Student: The target is a bacterial hemolysin, possibly just one domain of it: MSHNQYQQFNVGPGGALLNNSATLVNTQLAGYISGNPNLKNGSARIILNEVTQPNPSQLRGYLEVAGQRAQVVIANPWGITCSGCGFINTPQATLTTARRN

The starting design is an 85-residue minibinder: LGITFKLLPYQPTPMRFRLPGIIIDAVWDDDGNITLTIYPDEDSDEILDEDDVDEILSNIEGLDDYDIYYKIKDNKIIIYFYKKQ

The predicted pose of the binder on its target:
């Protein structure tokens, strides 16, 4: 599992990429991109994006997993708006405002 | 609920919304119809009723494009959105 932490997490109408490839990879949103050097143990099967500051997320375009398919989780207790959001190369996207104990 | 959303009629990836106490699973078909299944999460003992349907629908935009039907069975709410022709 990749666990990413953000002060804020938003996706504009042009979309965004979660780079889950150790090497050069073709993407729908941006064509070829170089590999992610932070994939020490290979590609993740789950990519968790956690917002740690009180900044609601605005999801207004496609979020693409580049490389190996992975589940995408967006966790933001302060709120998430999906207004024209979508996902590429993931079997399921989870948006959560639930807090963990 | 803490999540506000507009559902797009051609979102092909199944989505899950985890809210405090409840889970909403959303699936799209090839015709742009949407099915929501709403149920308590594993830590909740809530009983779902028609007031919960109204609250869920109040957090969704773009409803005028759909004929909407629902049922409540086995403590799950299932809401069907059929795209108007």

Where do they meet?

Tutor: Along two target strands. Binder G2, T4 and K6 make backbone hydrogen bonds with target I80 and C82, while binder P14, R16 and R18 pair with target A93, L95 and T97. The structures and outcomes here are all computed rather than measured, with a computational model scoring each predicted interface.

Student: The first step substitutes T4->I in the binder. What happens?

Tutor: It is expected to hurt badly. T4 pairs with the backbone of target C82, and the variant has no reliable placement. Isoleucine keeps the branching but lacks the hydroxyl, so this position may prefer some polarity.

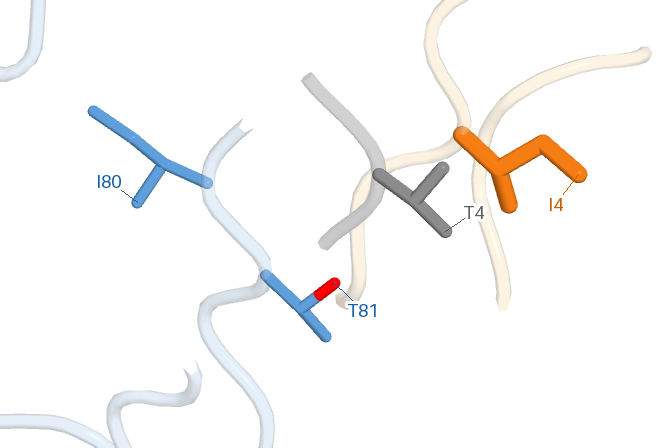
T4->I overlaid on the starting pose near target I80 and T81, with the old side chain gray, the new one orange and target residues blue. Throughout, dashed lines are the polar contacts of just the one model drawn; some don't hold up in repeat predictions, and the text doesn't count them.

Student: What about I3->E/M15->W/R16->T?

Tutor: Far inferior by the score, again without a dependable pose. Binder M15 originally rests against target F87 and L95, and R16 against target T94. Tryptophan might crowd that space, but the three substitutions can't be separated.

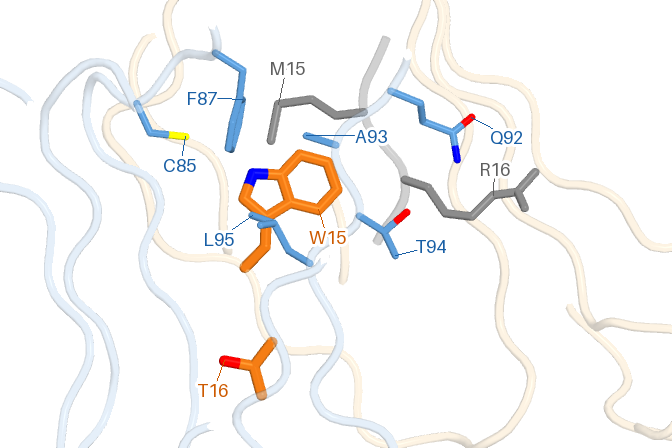
M15->W/R16->T overlaid on the starting pose beside target F87, T94 and L95.

Student: And F5->Y/M15->L/F17->Y?

Tutor: That is expected to hurt. In the starting design, F5 grazes target C82 and F17 leans on target L95. Hydroxyls may suit these nonpolar neighbors poorly, though the variant's position is too uncertain to tell.

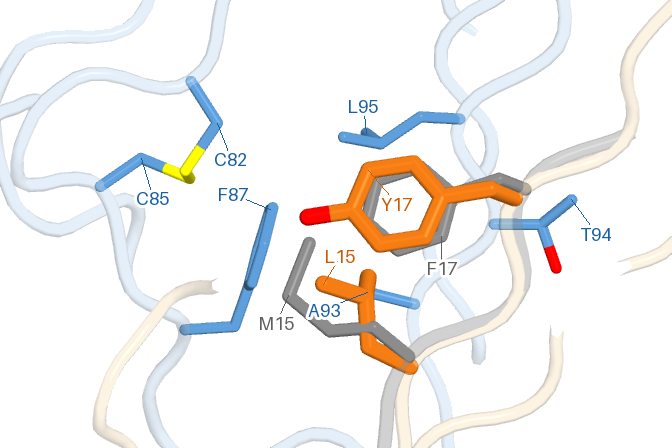
M15->L/F17->Y with target C82, F87 and L95.

Student: How does L1->I/K6->L/R16->L fare?

Tutor: It is much inferior by the score, and the model can't settle its placement. Binder K6 and R16 sit in the two pairing strands, and both trade a charge for leucine. Greasy side chains may be unwelcome along these edges.

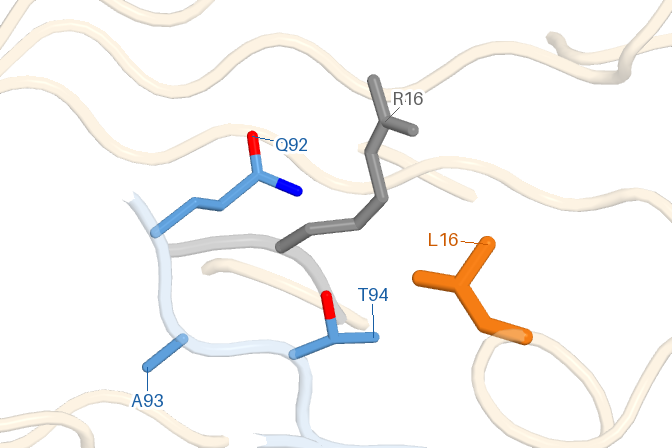
R16->L overlaid on the starting pose near target Q92, A93 and T94.

Student: Next is I3->Y/P14->V/M15->S.

Tutor: Expect it to hurt greatly. No trustworthy complex emerges. Proline may preshape the binder loop for its bond to target A93, and serine offers little to replace methionine against target F87 and L95.

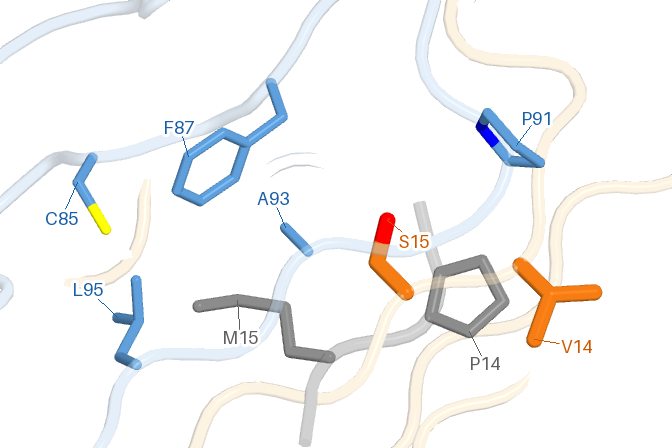
P14->V/M15->S with target F87, A93 and L95.

Student: What does I3->Q/F17->A/P20->S do?

Tutor: The score rates it far inferior, with the binding mode unresolved. Binder I3 and P20 only brush the target, whereas F17 covers target L95. Losing that ring is a plausible cause, though it isn't isolated.

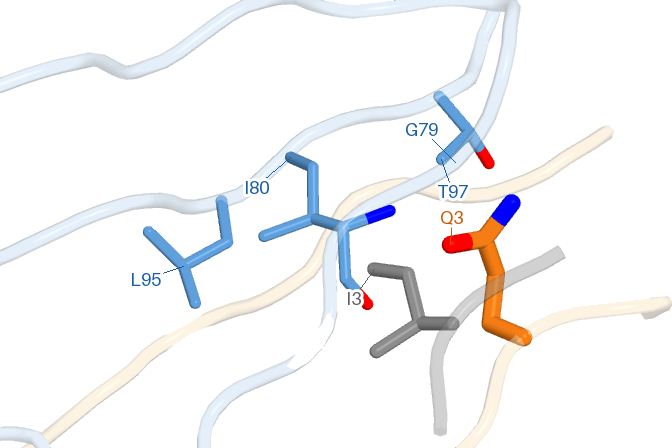
I3->Q overlaid on the starting pose near target I80, L95 and T97.

Student: And L1->R/R16->F/R18->Y?

Tutor: It is expected to hurt severely. Binder R16 and R18 lie over target T94 and T96, small polar residues that may be poor partners for aromatic rings. Without a credible new pose, that remains a guess.

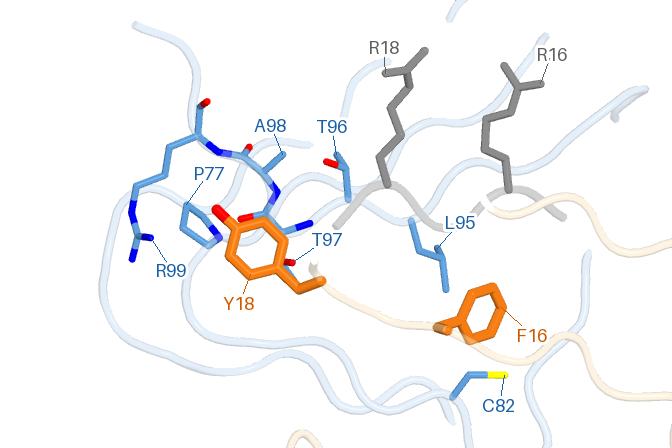
R16->F/R18->Y overlaid on the starting pose near target L95, T96 and T97.

Student: How about T13->F/A26->I/S44->D?

Tutor: Inferior by the score, and not reliably placed. Of the three original residues, only T13 steadily touches the target, hydrogen bonding to the backbone of its F87. Phenylalanine has no hydroxyl to do that.

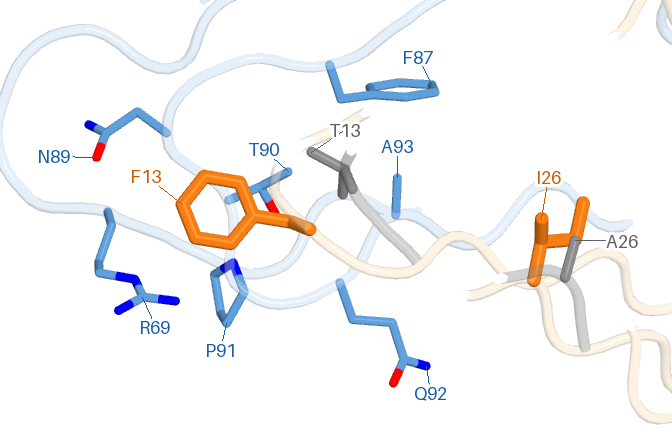
T13->F/A26->I, with target F87, T90 and Q92 among the residues drawn.

Student: Then K6->Q/R16->L/F17->V?

Tutor: This is expected to hurt a lot, and its pose is uncertain. Leucine again replaces arginine beside target T94, while valine has less reach toward target L95 than phenylalanine. Any of the three could contribute.

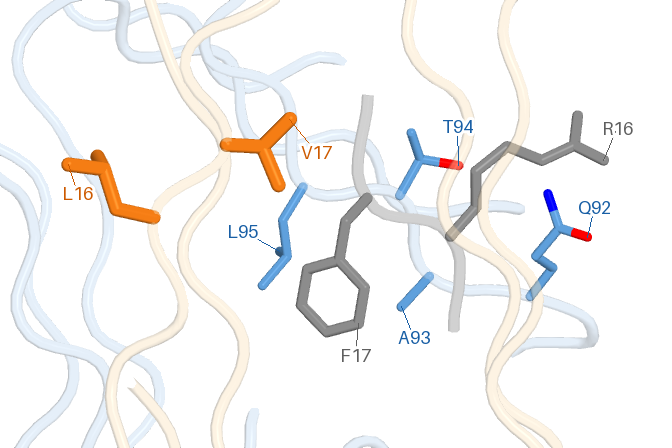
R16->L/F17->V overlaid on the starting pose beside target T94 and L95.

Student: What about L19->A alone?

Tutor: It is about level by the score. Leucine skims target T97 and A98, alanine skims only T97, and binder L1 gains a backbone hydrogen bond to T97. The larger side chain seems to add little. The starting design remains the current lead.

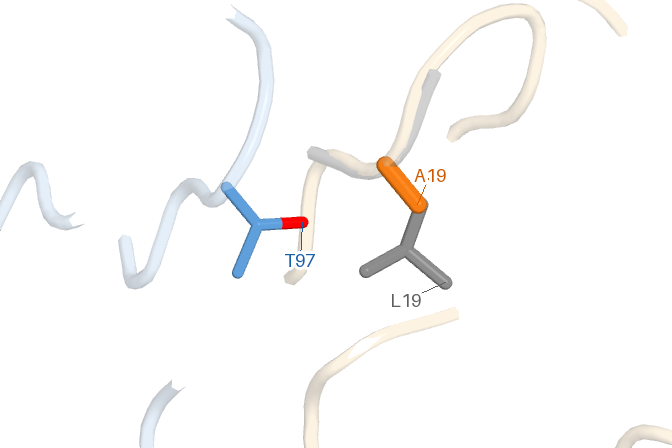
L19->A beside target T97.

Student: And L8->E?

Tutor: That is expected to help, and it becomes the current lead. Leucine rests on target G84, whereas glutamate hydrogen bonds to its backbone. Glycine leaves its backbone accessible, which plausibly favors a polar partner. Binder K6 also settles against target S83.

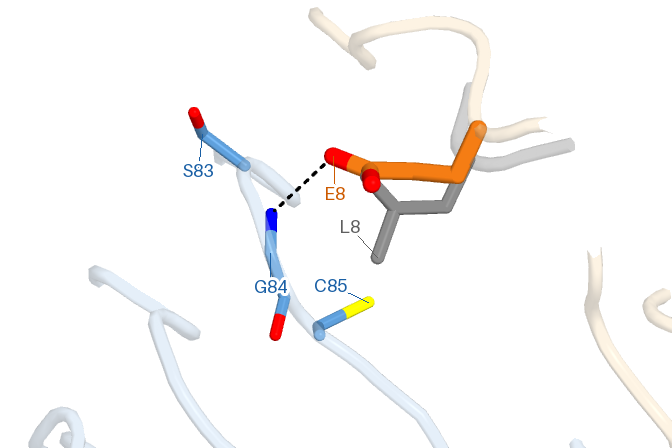
L8->E with target S83, G84 and C85.

Student: What follows from R18->E?

Tutor: A design superior by the score, so the current lead now carries both glutamates. Backbone pairing with target L95 and T97 persists, as does packing on target T94 and T96. The hydrogen bond to T96 now comes from the side chain instead of the backbone, and a carboxylate suits a threonine hydroxyl. Binder E8 loses its bond to target G84, however, so contacts explain the gain only partly.

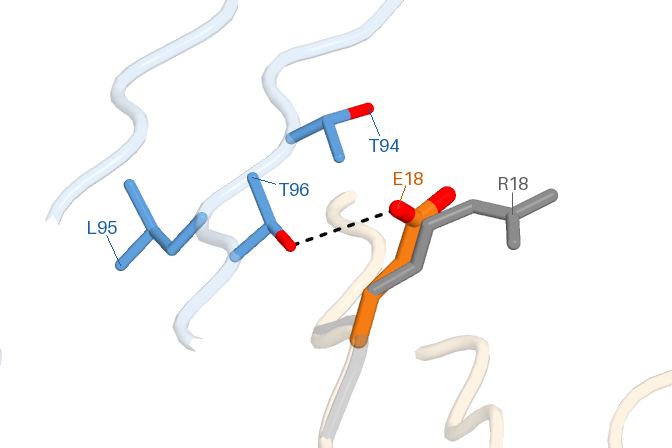
R18->E with target T94, L95 and T96.

Student: How does R16->Y compare?

Tutor: It is expected to hurt greatly. Tyrosine keeps the pairing with target A93 and L95 and adds packing on target Q92, but binder E18 loses its hydrogen bond to target T96. Perhaps arginine helps position that glutamate. Extra contact doesn't guarantee a better prediction.

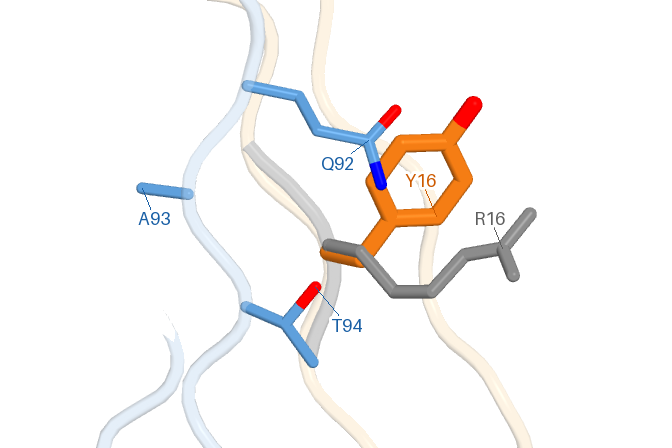
R16->Y with target Q92, A93 and T94.

Student: And K6->E?

Tutor: Essentially unchanged by the score, so K6 stays. Both residues pair with target C82 and lie against target S83. Glutamate adds a hydrogen bond to S83 without evident benefit, suggesting that either charge is acceptable.

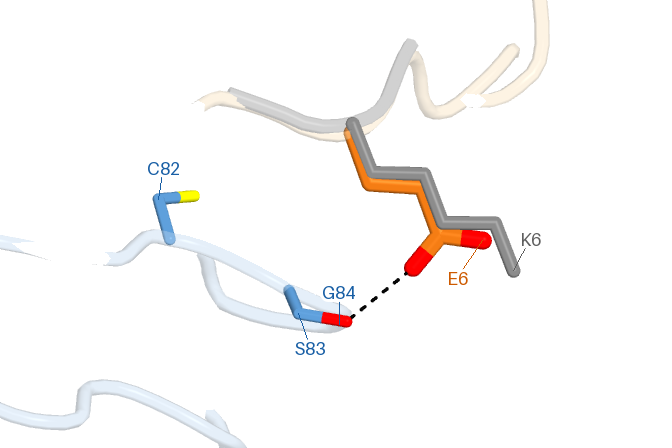
K6->E with target C82, S83 and G84.

Student: What of F5->I/K6->R/E18->D?

Tutor: It is expected to hurt. Isoleucine makes only glancing contact with target C82, while arginine keeps lysine's contacts. The shorter aspartate loses packing on target T94 and bonds to T96 through its backbone instead. Those losses may outweigh new bonds to target Y62, C85 and A98.

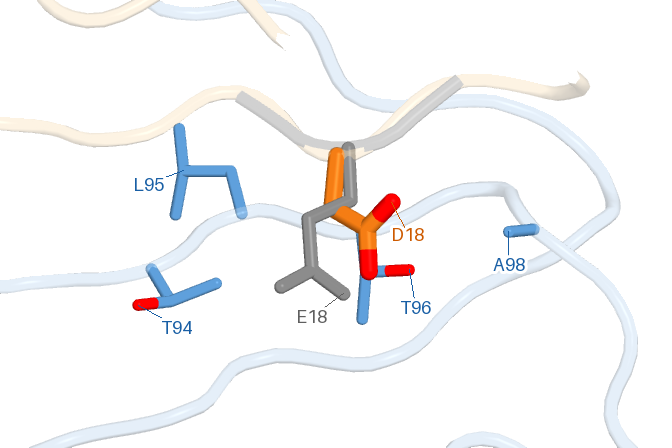
E18->D with target T94, L95, T96 and A98.

Student: Next, T4->H/D64->E/K83->L.

Tutor: The trio is superior by the score and joins the current lead. Histidine, polar like threonine, preserves the pairing with target I80 and C82 and the packing on target T81. Binder positions 64 and 83 have no steady target contact before or after. The contacts don't explain the gain, and no single substitution can be credited.

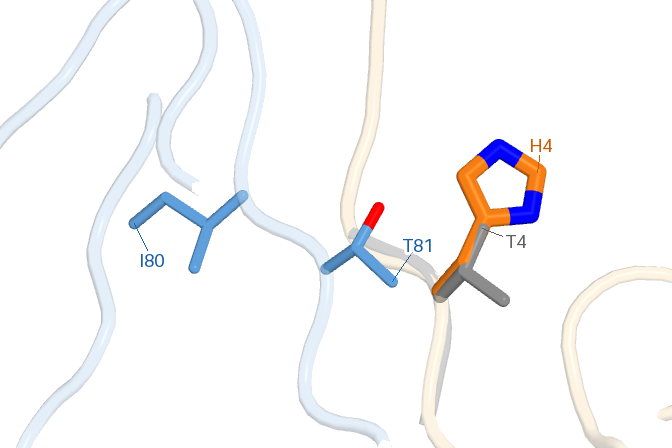
T4->H beside target I80 and T81.

Student: And L1->V/I3->T/E18->S?

Tutor: Far inferior by the score. Binder position 1 loses its contact with target W78. Position 3 goes from packing on target L95 and T97 to brushing I80 and T97. Serine keeps the strand pairing, even extending it to target A98, but no longer covers target T94. Smaller side chains may leave the interface too sparse.

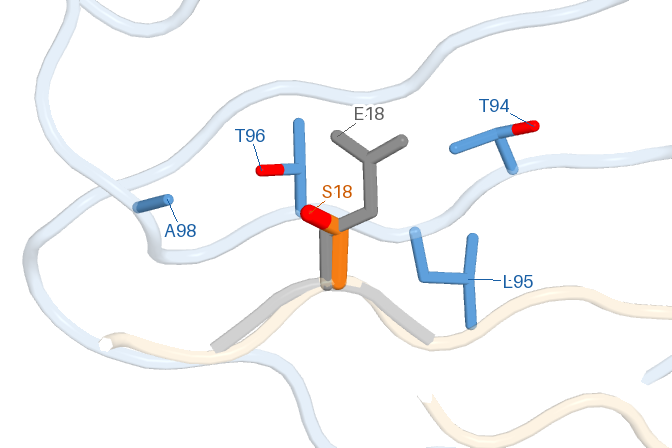
E18->S with target T94, L95, T96 and A98.

Student: What does G2->Q do?

Tutor: It is expected to hurt. The backbone bond to target I80 survives, so the contacts give no explanation. Glycine may allow a backbone shape that glutamine adopts less easily.

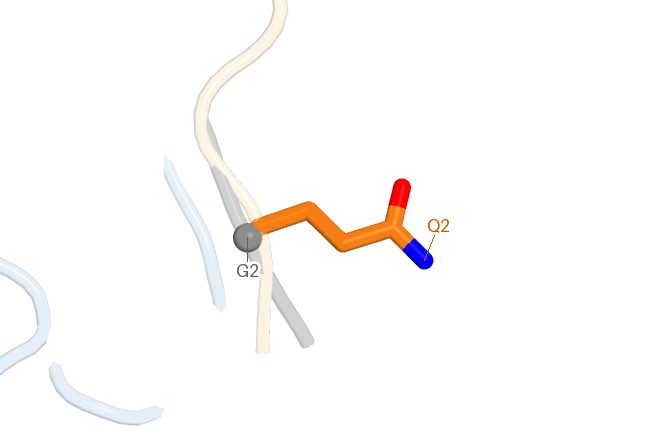
G2->Q, with no target residue near enough to draw.

Student: How about F5->L/I34->T/D54->E?

Tutor: That combination is expected to help and becomes the current lead. Leucine packs on target C82 as phenylalanine does, and binder positions 34 and 54 still make no steady target contact. Binder Q11 gains a hydrogen bond to the backbone of target C85 and P12 meets target Y62, while M15 loses target L95. A better seated loop may account for the gain, but which substitution causes it is unknown.

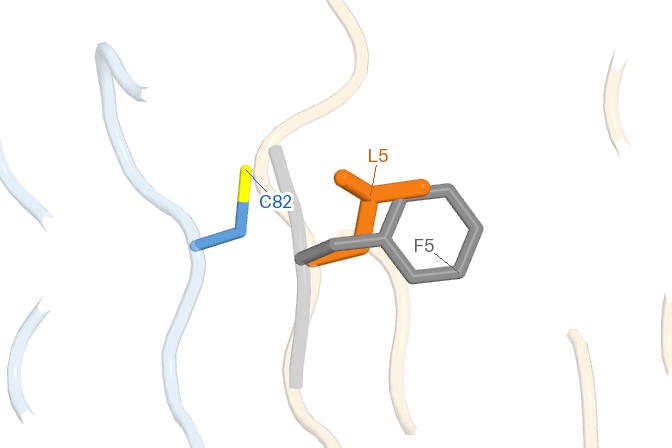
F5->L beside target C82.

Student: Which design is best overall?

Tutor: That last one, far superior to the start by the score, with a confidently predicted interface. It carries T4->H/F5->L/L8->E/R18->E/I34->T/D54->E/D64->E/K83->L, and its E8 again bonds to target G84.

Its sequence is: LGIHLKLEPYQPTPMRFELPGIIIDAVWDDDGNTTLTIYPDEDSDEILDEDDVEEILSNIEGLEDYDIYYKIKDNKIIIYFYLKQ

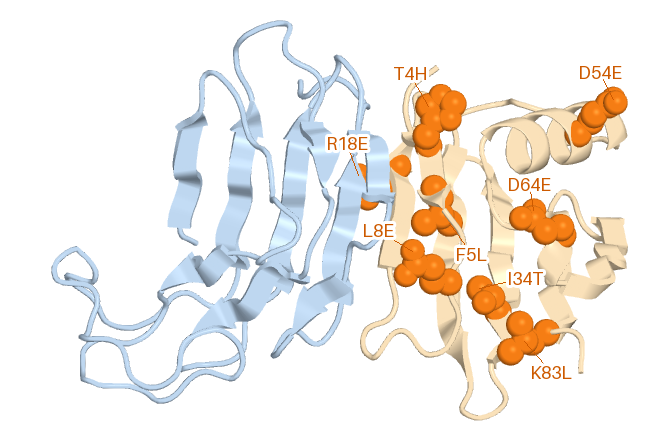
The final complex, with the target pale blue, the binder pale orange and side chains differing from the start as orange spheres.

Student: So what does this target want from a binder?

Tutor: The predictions favor backbone pairing along two edges: binder G2, H4 and K6 with target I80 and C82, and binder P14, R16 and E18 with target A93, L95 and T97.

They also favor substantial nonpolar side chains: binder I3 and F17 on target L95, L5 on target C82 and M15 on target F87. That evidence comes from grouped substitutions, so individual preferences are uncertain.

Polar side chains appear to suit the target's threonines and exposed backbone. The clearest cases are glutamates at binder positions 8 and 18, near target G84 and T96. Binder R16 is favored over target T94, and Q11 and T13 supply bonds to target C85 and F87. Position 6 accepts lysine or glutamate, and position 19 tolerates alanine.

The predictions argue against isoleucine at binder position 4, tyrosine at 16 and glutamine at 2. More tentatively, avoid other hydrophobic residues at 16 and shorter side chains at 3, 17 and 18.